Scientist: This site on a bacterial mRNA interferase mixes greasy side chains with charged ones, spread over strands and a loop. How does a nanobody satisfy both kinds of chemistry?

The target sequence is: MLIPKRGDMYVADLGQGIGSEQANERPVVIIQNNKGNHYADTTIIVPITSQMKAQLPNHVIIHYGILTKYQGCVLTEQIRTISVLRLKKYIGRLSEKDIRRIEKALRISLDMDNKGLK

The starting nanobody, numbered sequentially along its chain, is: QVQLQESGGGLVQPGGSLRLSCAASGTDIRLNVMGWYRQAPGKERELVASILQFFPPEYAESVEGRFTISRDNVKNTLYLQMNSLKPEDTAMYYCRDHDTGSWGQGTQVTVSS

This is the structural model for those sequences.
Amino acid sequence: MLIPKRGDMYVADLGQGIGSEQANERPVVIIQNNKGNHYADTTIIVPITSQMKAQLPNHVIIHYGILTKYQGCVLTEQIRTISVLRLKKYIGRLSEKDIRRIEKALRISLDMDNKGLK
Amino acid sequence: QVQLQESGGGLVQPGGSLRLSCAASGTDIRLNVMGWYRQAPGKERELVASILQFFPPEYAESVEGRFTISRDNVKNTLYLQMNSLKPEDTAMYYCRDHDTGSWGQGTQVTVSS
């Protein structure tokens, strides 16, 4: 069984979606902690789109590739649990800097730095 | 075993066009990082263009706007369309599958009158 690691990028088959859901075959970032990745047959991902749309604080622009010109937008609001069987191809690993930017964006998407009263 | 076979090189005049092909076997190139490299005599091999599905292609500055990388997943073949060729484009051109580390044998492109 494939054991992904936090910060890895994969092509994953997300299946059919509805409306603006990121769907079908596409790149994703693994964000589940590595203890979970080691012991579970599911993982947690955020999808990447090549469409550069809204400039939102919960979106992260990343650069990847041999010349670092591949540009993608990580959509942290579309966080999702998937079976590791949906992971098709390892395509690389994000820098620690990009992982931390995604962590900050995830906290925004999930309202984690709010005390829950406002 | 992975094999990459380039073709389509030749002699052309400045301003001309060529289309290079790289037929792959022993690997499915659809999800791999594929690239075209070139090497002029006495120089280091340099990346010309690369492609990964779901992202826009990468191009070296010297060829951007003139060259187009593409692939046909049914034929398992990588292409390089080279337009507005210049003498400095003269080189041996190589196909590479980055996921397997494999190289093709190369195809010569010569741009001269």

Colleague: All structures and outcomes here are computed rather than measured, so real binding may differ. Initially, the binder's CDR2 lies along target residues 64 to 71 and reaches a patch formed by target Val11, Glu25, Arg26 and Pro27. CDR1 and CDR3 both meet target Lys89. Each mutant is compared with the reference, the best design so far.

Scientist: What does p.Glu58Lys do in CDR2?

Colleague: It is predicted to destabilize the complex greatly. Binder Glu58 nestles against the target loop and hydrogen-bonds to the backbone of Ile66, Leu67, Thr68 and Lys69. With lysine, no reliable binding arrangement emerges. A carboxylate can accept hydrogen bonds from backbone amides, whereas a charged amine cannot, which probably explains the loss.

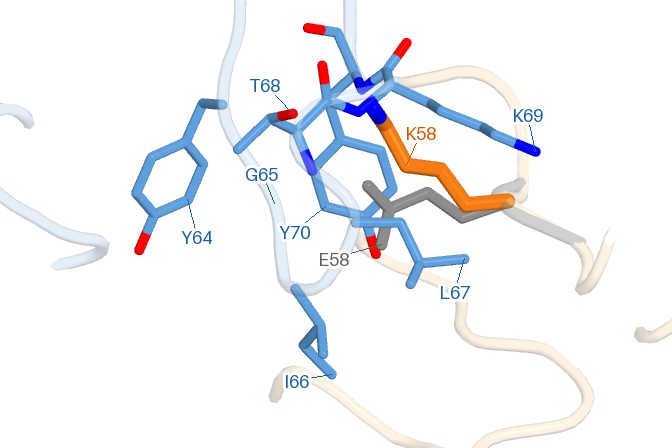
The p.Glu58Lys mutant is overlaid on the reference pose beside target residues Tyr64 to Tyr70, with the old side chain gray, the new one orange and target residues blue. The close-ups each come from a single predicted structure, whose polar contacts are dashed; a bond that most other predictions lack is treated as absent in the text.

Scientist: And p.Ser50Thr, also in CDR2?

Colleague: The predicted effect is strongly negative. Binder Ser50 hydrogen-bonds to target Tyr70, while the mutant cannot be placed with confidence. Threonine retains the hydroxyl, so its extra methyl may crowd the position or alter the local backbone.

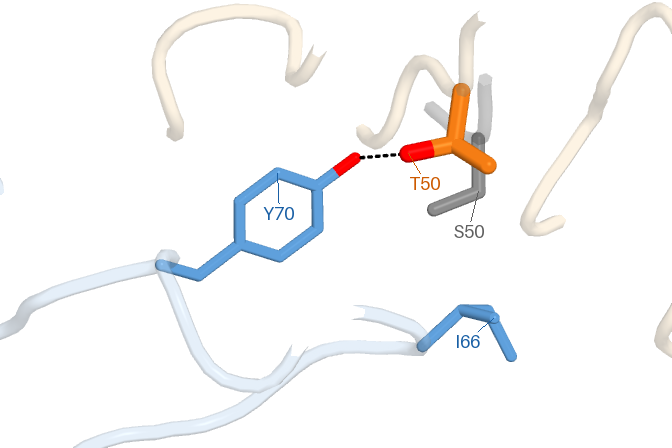
The change p.Ser50Thr is shown with target Ile66 and Tyr70.

Scientist: What about p.Leu31Phe + p.Pro57Phe?

Colleague: Together they have a large negative predicted effect. In the reference, CDR1 Leu31 rests against target Val11 and Lys89, and CDR2 Pro57 only grazes target Tyr70. With two new rings, the docking becomes uncertain. Either added bulk or the loss of proline's rigidity could be responsible.

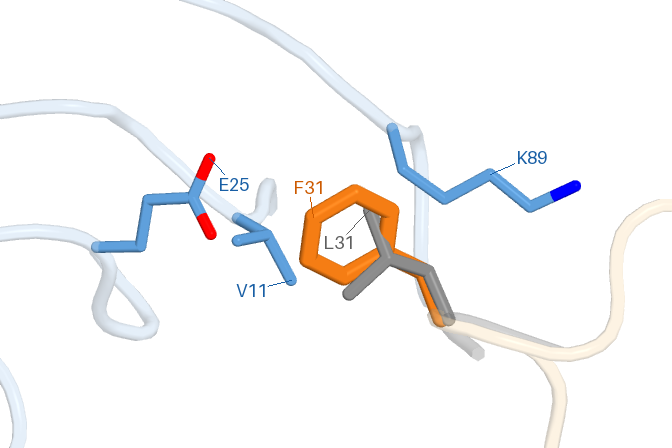
Target Val11, Glu25 and Lys89 appear around p.Leu31Phe.

Scientist: How does p.Pro56Asn fare?

Colleague: It is predicted to stabilize the complex, and becomes the reference. CDR2 Pro56 brushes target Tyr70 and Gln71; asparagine brushes only Tyr70, and binder Val33 loses its packing against target Ile66. These contacts don't explain the gain, though removing proline may let CDR2 relax.

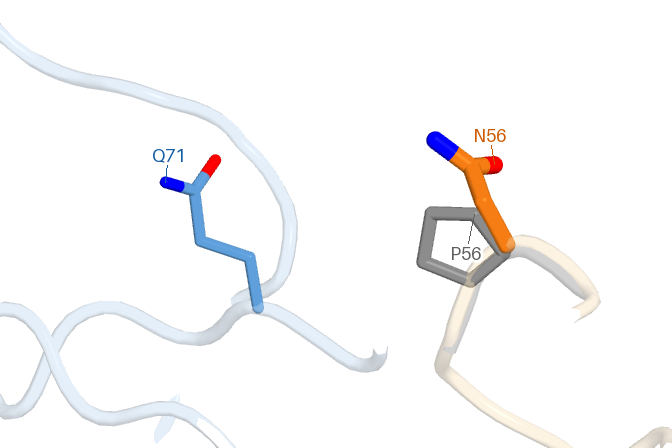
The change p.Pro56Asn is drawn with target Gln71.

Scientist: What happens with p.Leu31His + p.Ser50Thr?

Colleague: Severe destabilization is predicted. Binder Leu31's contact with target Val11 and Lys89, and binder Ser50's hydrogen bond to target Tyr70, give way to an interface too uncertain to describe. Threonine is already unfavorable alone, so histidine's share is unknown.

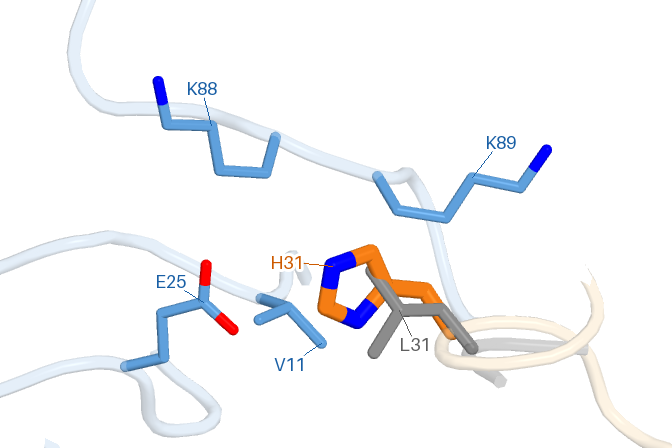
This view shows p.Leu31His with target Val11, Glu25, Lys88 and Lys89.

Scientist: And p.Val33Leu + p.Tyr59Ile?

Colleague: The predicted effect is positive, and both changes join Asn56 in the reference. In CDR1, Val33 hardly reaches target Ile66 and Tyr70, whereas the longer leucine packs against both. CDR2 residue 59 keeps its backbone hydrogen bond to target Lys69, and binder Ser50 gains one to target Tyr70. Better hydrophobic filling is a plausible cause, though this pair alone cannot assign the credit.

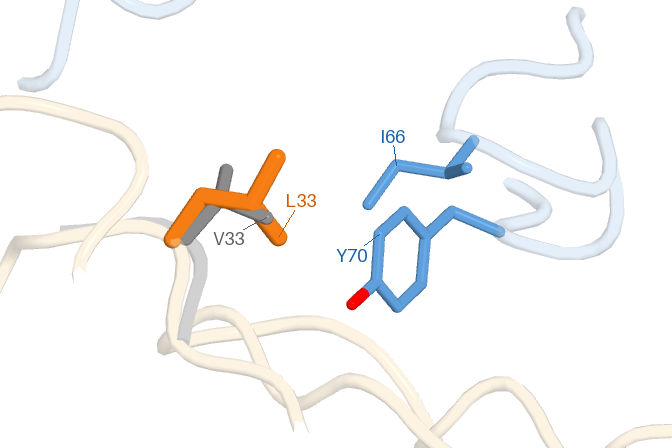
Target Ile66 and Tyr70 are shown beside p.Val33Leu.

Scientist: What comes of p.Arg30His + p.Phe54Val?

Colleague: This mutant is predicted to destabilize the complex heavily. CDR1 Arg30 forms a salt bridge with target Glu25. CDR2 Phe54 covers target Val11, Glu25, Arg26 and Pro27, and in this reference has a backbone hydrogen bond to the target's own Ser50. The mutant has no dependable placement, perhaps because histidine is mostly neutral, because valine covers less surface, or both.

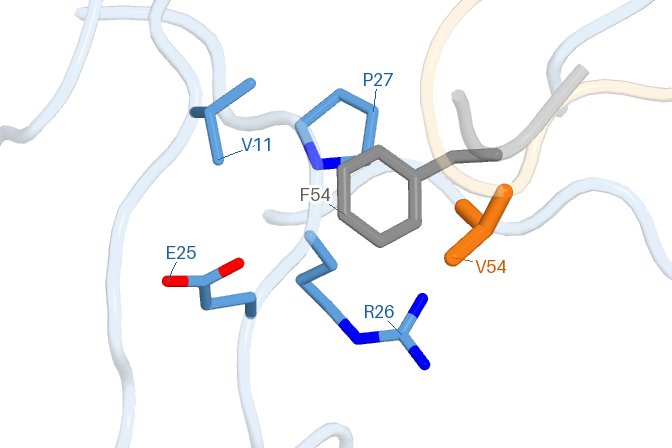
The change p.Phe54Val appears with target Val11, Glu25, Arg26 and Pro27.

Scientist: How about p.Arg30Tyr + p.Ser50Thr?

Colleague: Its predicted effect is negative. Binder Tyr30 offers target Glu25 a hydrogen bond in place of the salt bridge. Binder Thr50 still hydrogen-bonds to target Tyr70, but the backbone bond between them disappears, as does binder Phe54's to target Ser50. Binder Leu31 picks up contact with target Val11, apparently too little to offset the poorer polar pairing.

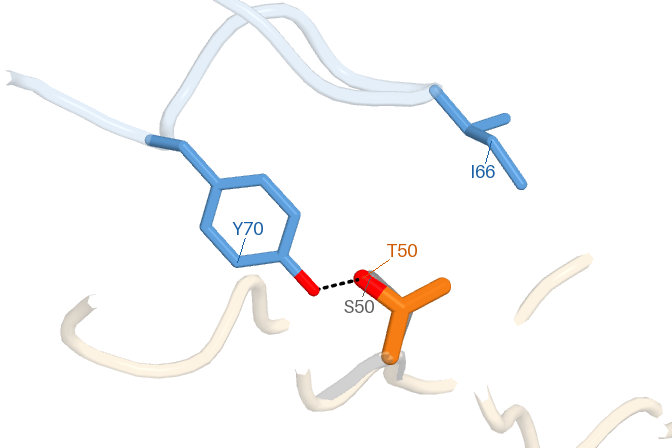
Here p.Ser50Thr is drawn beside target Ile66 and Tyr70.

Scientist: What does p.Asn56Pro + p.Ile59Tyr do?

Colleague: Restoring these starting residues is predicted to destabilize the complex. Binder Pro56 skims target Ser50 as well as Tyr70, binder Tyr59 preserves the backbone bond to target Lys69, and binder Leu31 gains packing with target Val11. The contacts offer no clear cause, although the result agrees with the earlier preference for Asn56.

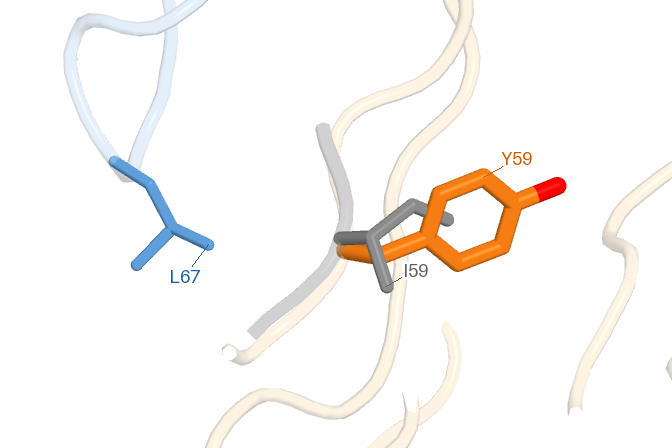
The change p.Ile59Tyr is shown with target Leu67.

Scientist: And p.Leu31Lys?

Colleague: The prediction is negative. Binder Lys31 still lies against target Lys89 and forms a salt bridge with target Glu25, but binder Arg30 loses its own bridge to that glutamate. Binder Phe54's backbone bond to target Ser50 also goes. The lysine seems merely to take over an existing partner while bringing positive charge near another lysine.

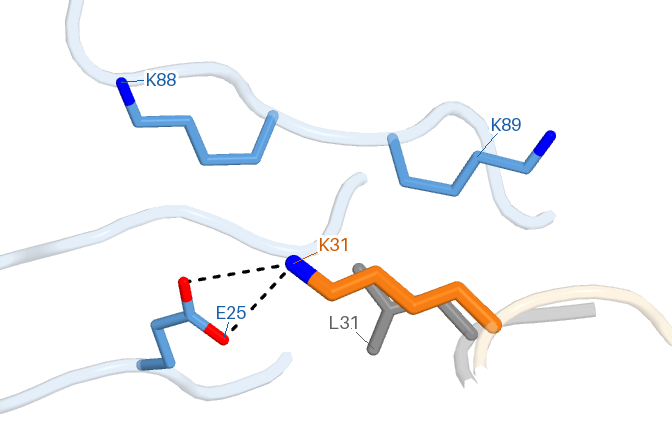
Target Glu25, Lys88 and Lys89 accompany p.Leu31Lys.

Scientist: What is the effect of p.Phe54Asn?

Colleague: A large destabilization is predicted. The binder's ring spans target Val11, Glu25, Arg26 and Pro27, and with asparagine no convincing complex is found. This single change suggests that a small polar side chain cannot replace a broad surface lying over the patch's hydrocarbon portions.

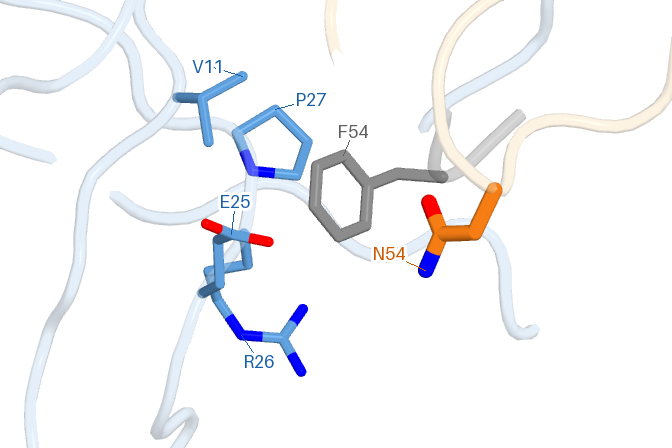
The p.Phe54Asn mutant is laid onto the reference pose, with target Val11, Glu25, Arg26 and Pro27.

Scientist: What about p.Asp28Asn + p.Phe54Tyr?

Colleague: The pair is predicted to stabilize the complex, and both enter the reference. Binder Tyr54 covers the same patch and adds a hydrogen bond to target Glu25, although the backbone bond to target Ser50 is gone. CDR1 residue 28 has no persistent target contact before or after. A ring bearing a hydroxyl plausibly suits this partly charged patch, but removing Asp28's charge could also contribute.

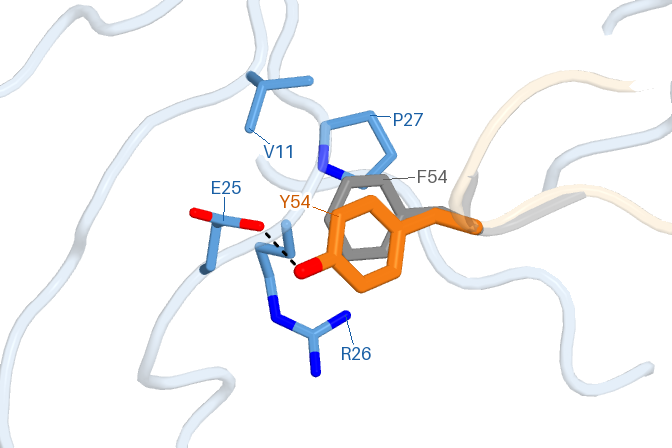
This view shows p.Phe54Tyr with target Val11, Glu25, Arg26 and Pro27.

Scientist: How does p.Asn56Ala + p.Ile59Tyr compare?

Colleague: The predicted effect is negative. Binder residue 56 still grazes target Tyr70, and binder residue 59 retains its backbone bond to target Lys69, so the contacts leave this unexplained. Both mutants restoring Tyr59 lose ground, but both also replace Asn56.

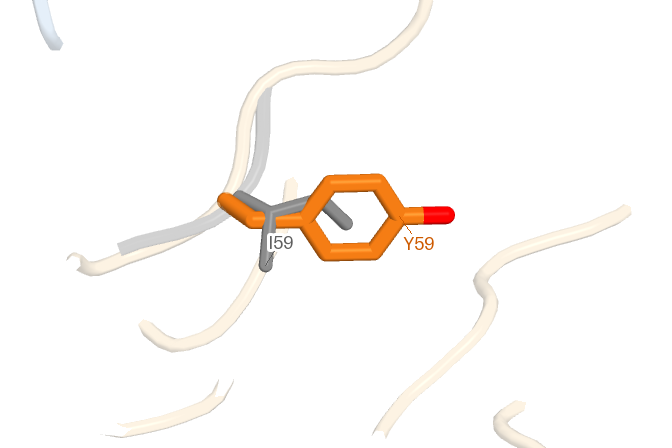
The change p.Ile59Tyr is shown with no target residue near enough to draw.

Scientist: And p.Leu33Val?

Colleague: That reversal is predicted to destabilize the complex. Binder Val33 again falls short of packing against target Ile66 and Tyr70, and binder Ser50 loses its backbone bond to Tyr70. This isolates a benefit of Leu33, probably from its longer reach.

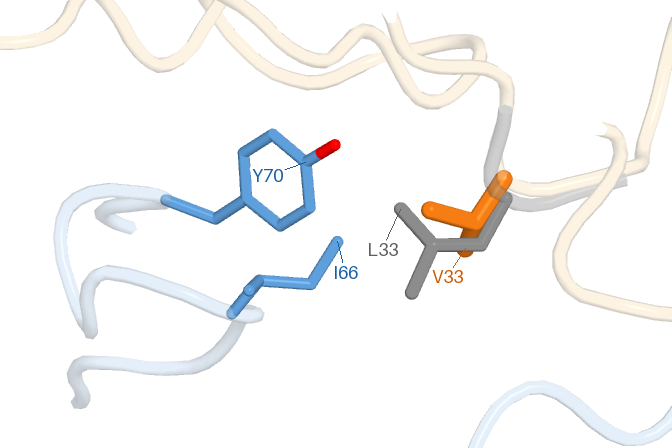
Target Ile66 and Tyr70 are drawn with p.Leu33Val.

Scientist: What happens with p.Ser50Val + p.Phe55Tyr?

Colleague: The predicted effect is sharply negative. In the reference, binder Ser50 hydrogen-bonds to target Tyr70, and CDR2 Phe55 sits against target Pro27, Tyr70 and Gln71. The mutant's position on the target is unresolved. Valine removes a hydroxyl and adds branching, while tyrosine may bury a hydroxyl without a partner; their effects cannot be separated.

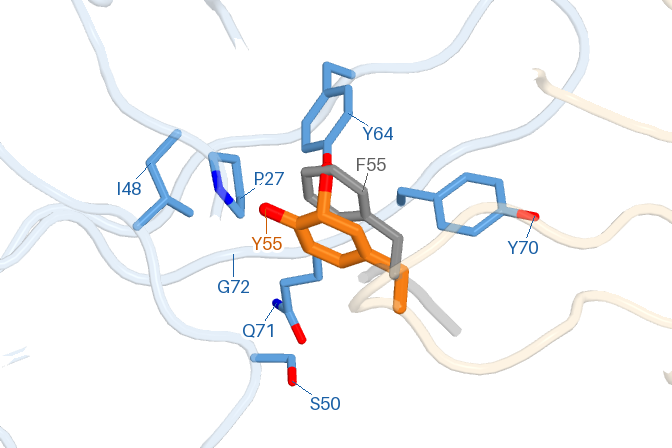
The change p.Phe55Tyr appears among target residues including Pro27, Ile48, Tyr70 and Gln71.

Scientist: What does p.Ser50Phe + p.Asn56Leu give?

Colleague: It is predicted to destabilize the complex greatly. No trustworthy arrangement remains to compare with binder Ser50's hydrogen bonds to target Tyr70 or binder Asn56's light touch there. A ring may not fit where serine does, though Leu56 could share the blame.

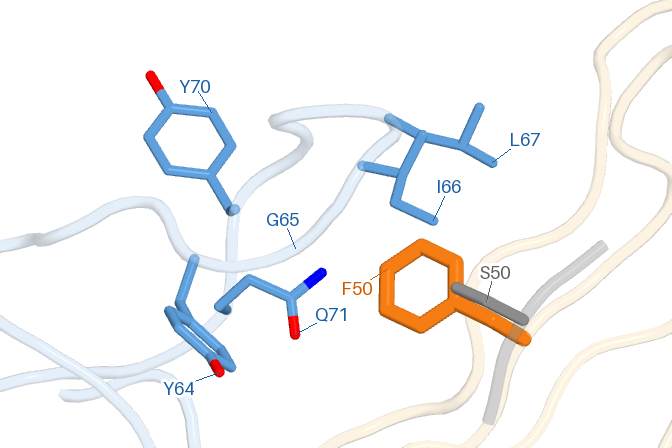
Here p.Ser50Phe is shown with target Tyr64 to Leu67, Tyr70 and Gln71.

Scientist: And p.Leu52Met + p.Ile59Phe?

Colleague: A strongly negative effect is predicted. CDR2 Met52 keeps leucine's packing with target Tyr64 and Tyr70 and its backbone bond to Tyr70, and also reaches target Ile91. Binder Phe59 keeps the backbone bond to target Lys69. However, binder Phe55 trades target Gln71 for Ile91, and binder Ser50 loses its backbone bond to target Tyr70. CDR2 may sit less well, but these shifts hardly explain so large a loss.

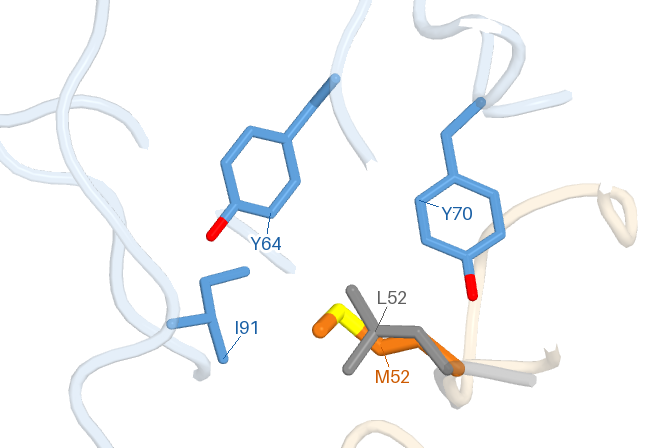
Target Tyr64, Tyr70 and Ile91 are shown around p.Leu52Met.

Scientist: Which design is best overall?

Colleague: The one carrying p.Asp28Asn + p.Val33Leu + p.Phe54Tyr + p.Pro56Asn + p.Tyr59Ile. Relative to the start, the predicted effect is strongly positive, and the interface is modelled with confidence.

Its sequence is: QVQLQESGGGLVQPGGSLRLSCAASGTNIRLNLMGWYRQAPGKERELVASILQYFNPEIAESVEGRFTISRDNVKNTLYLQMNSLKPEDTAMYYCRDHDTGSWGQGTQVTVSS

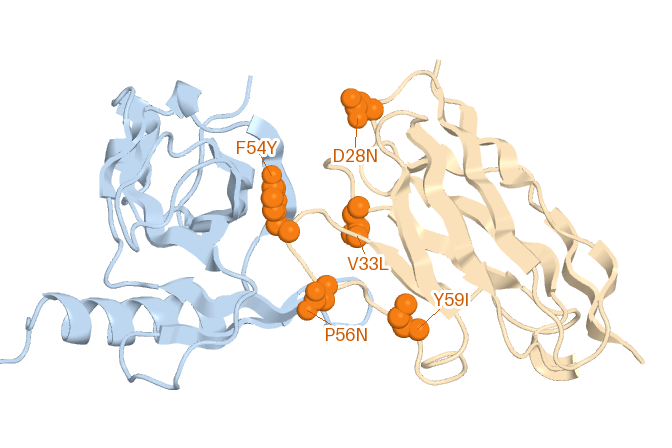
The whole final complex shows the target in pale blue and the binder in pale orange, with side chains that differ from the start as orange spheres.

Scientist: What does this target want from a binder?

Colleague: The predictions favor an interface built around CDR2: glutamate at 58 to meet the target loop's backbone, a small serine at 50 beside target Tyr70, and an aromatic ring at 54 over target Val11 and Pro27. Tyrosine there also hydrogen-bonds to target Glu25, though its gain is seen only alongside Asn28. Binder Leu52, Phe55 and Leu33 surround target Tyr70 with hydrophobic surface. In the binder, asparagine is preferred to proline at 56, while Ile59's own contribution is unresolved.

The favored design also keeps binder Leu31 against target Val11, and salt bridges from binder Arg30, Glu64 and Asp99 to target Glu25, Lys69 and Lys89, respectively. The predictions argue against lysine at binder positions 58 or 31, small side chains at 54, and branched or bulky ones at 50. They also caution against reaching for new contacts at the expense of existing hydrogen bonds and salt bridges.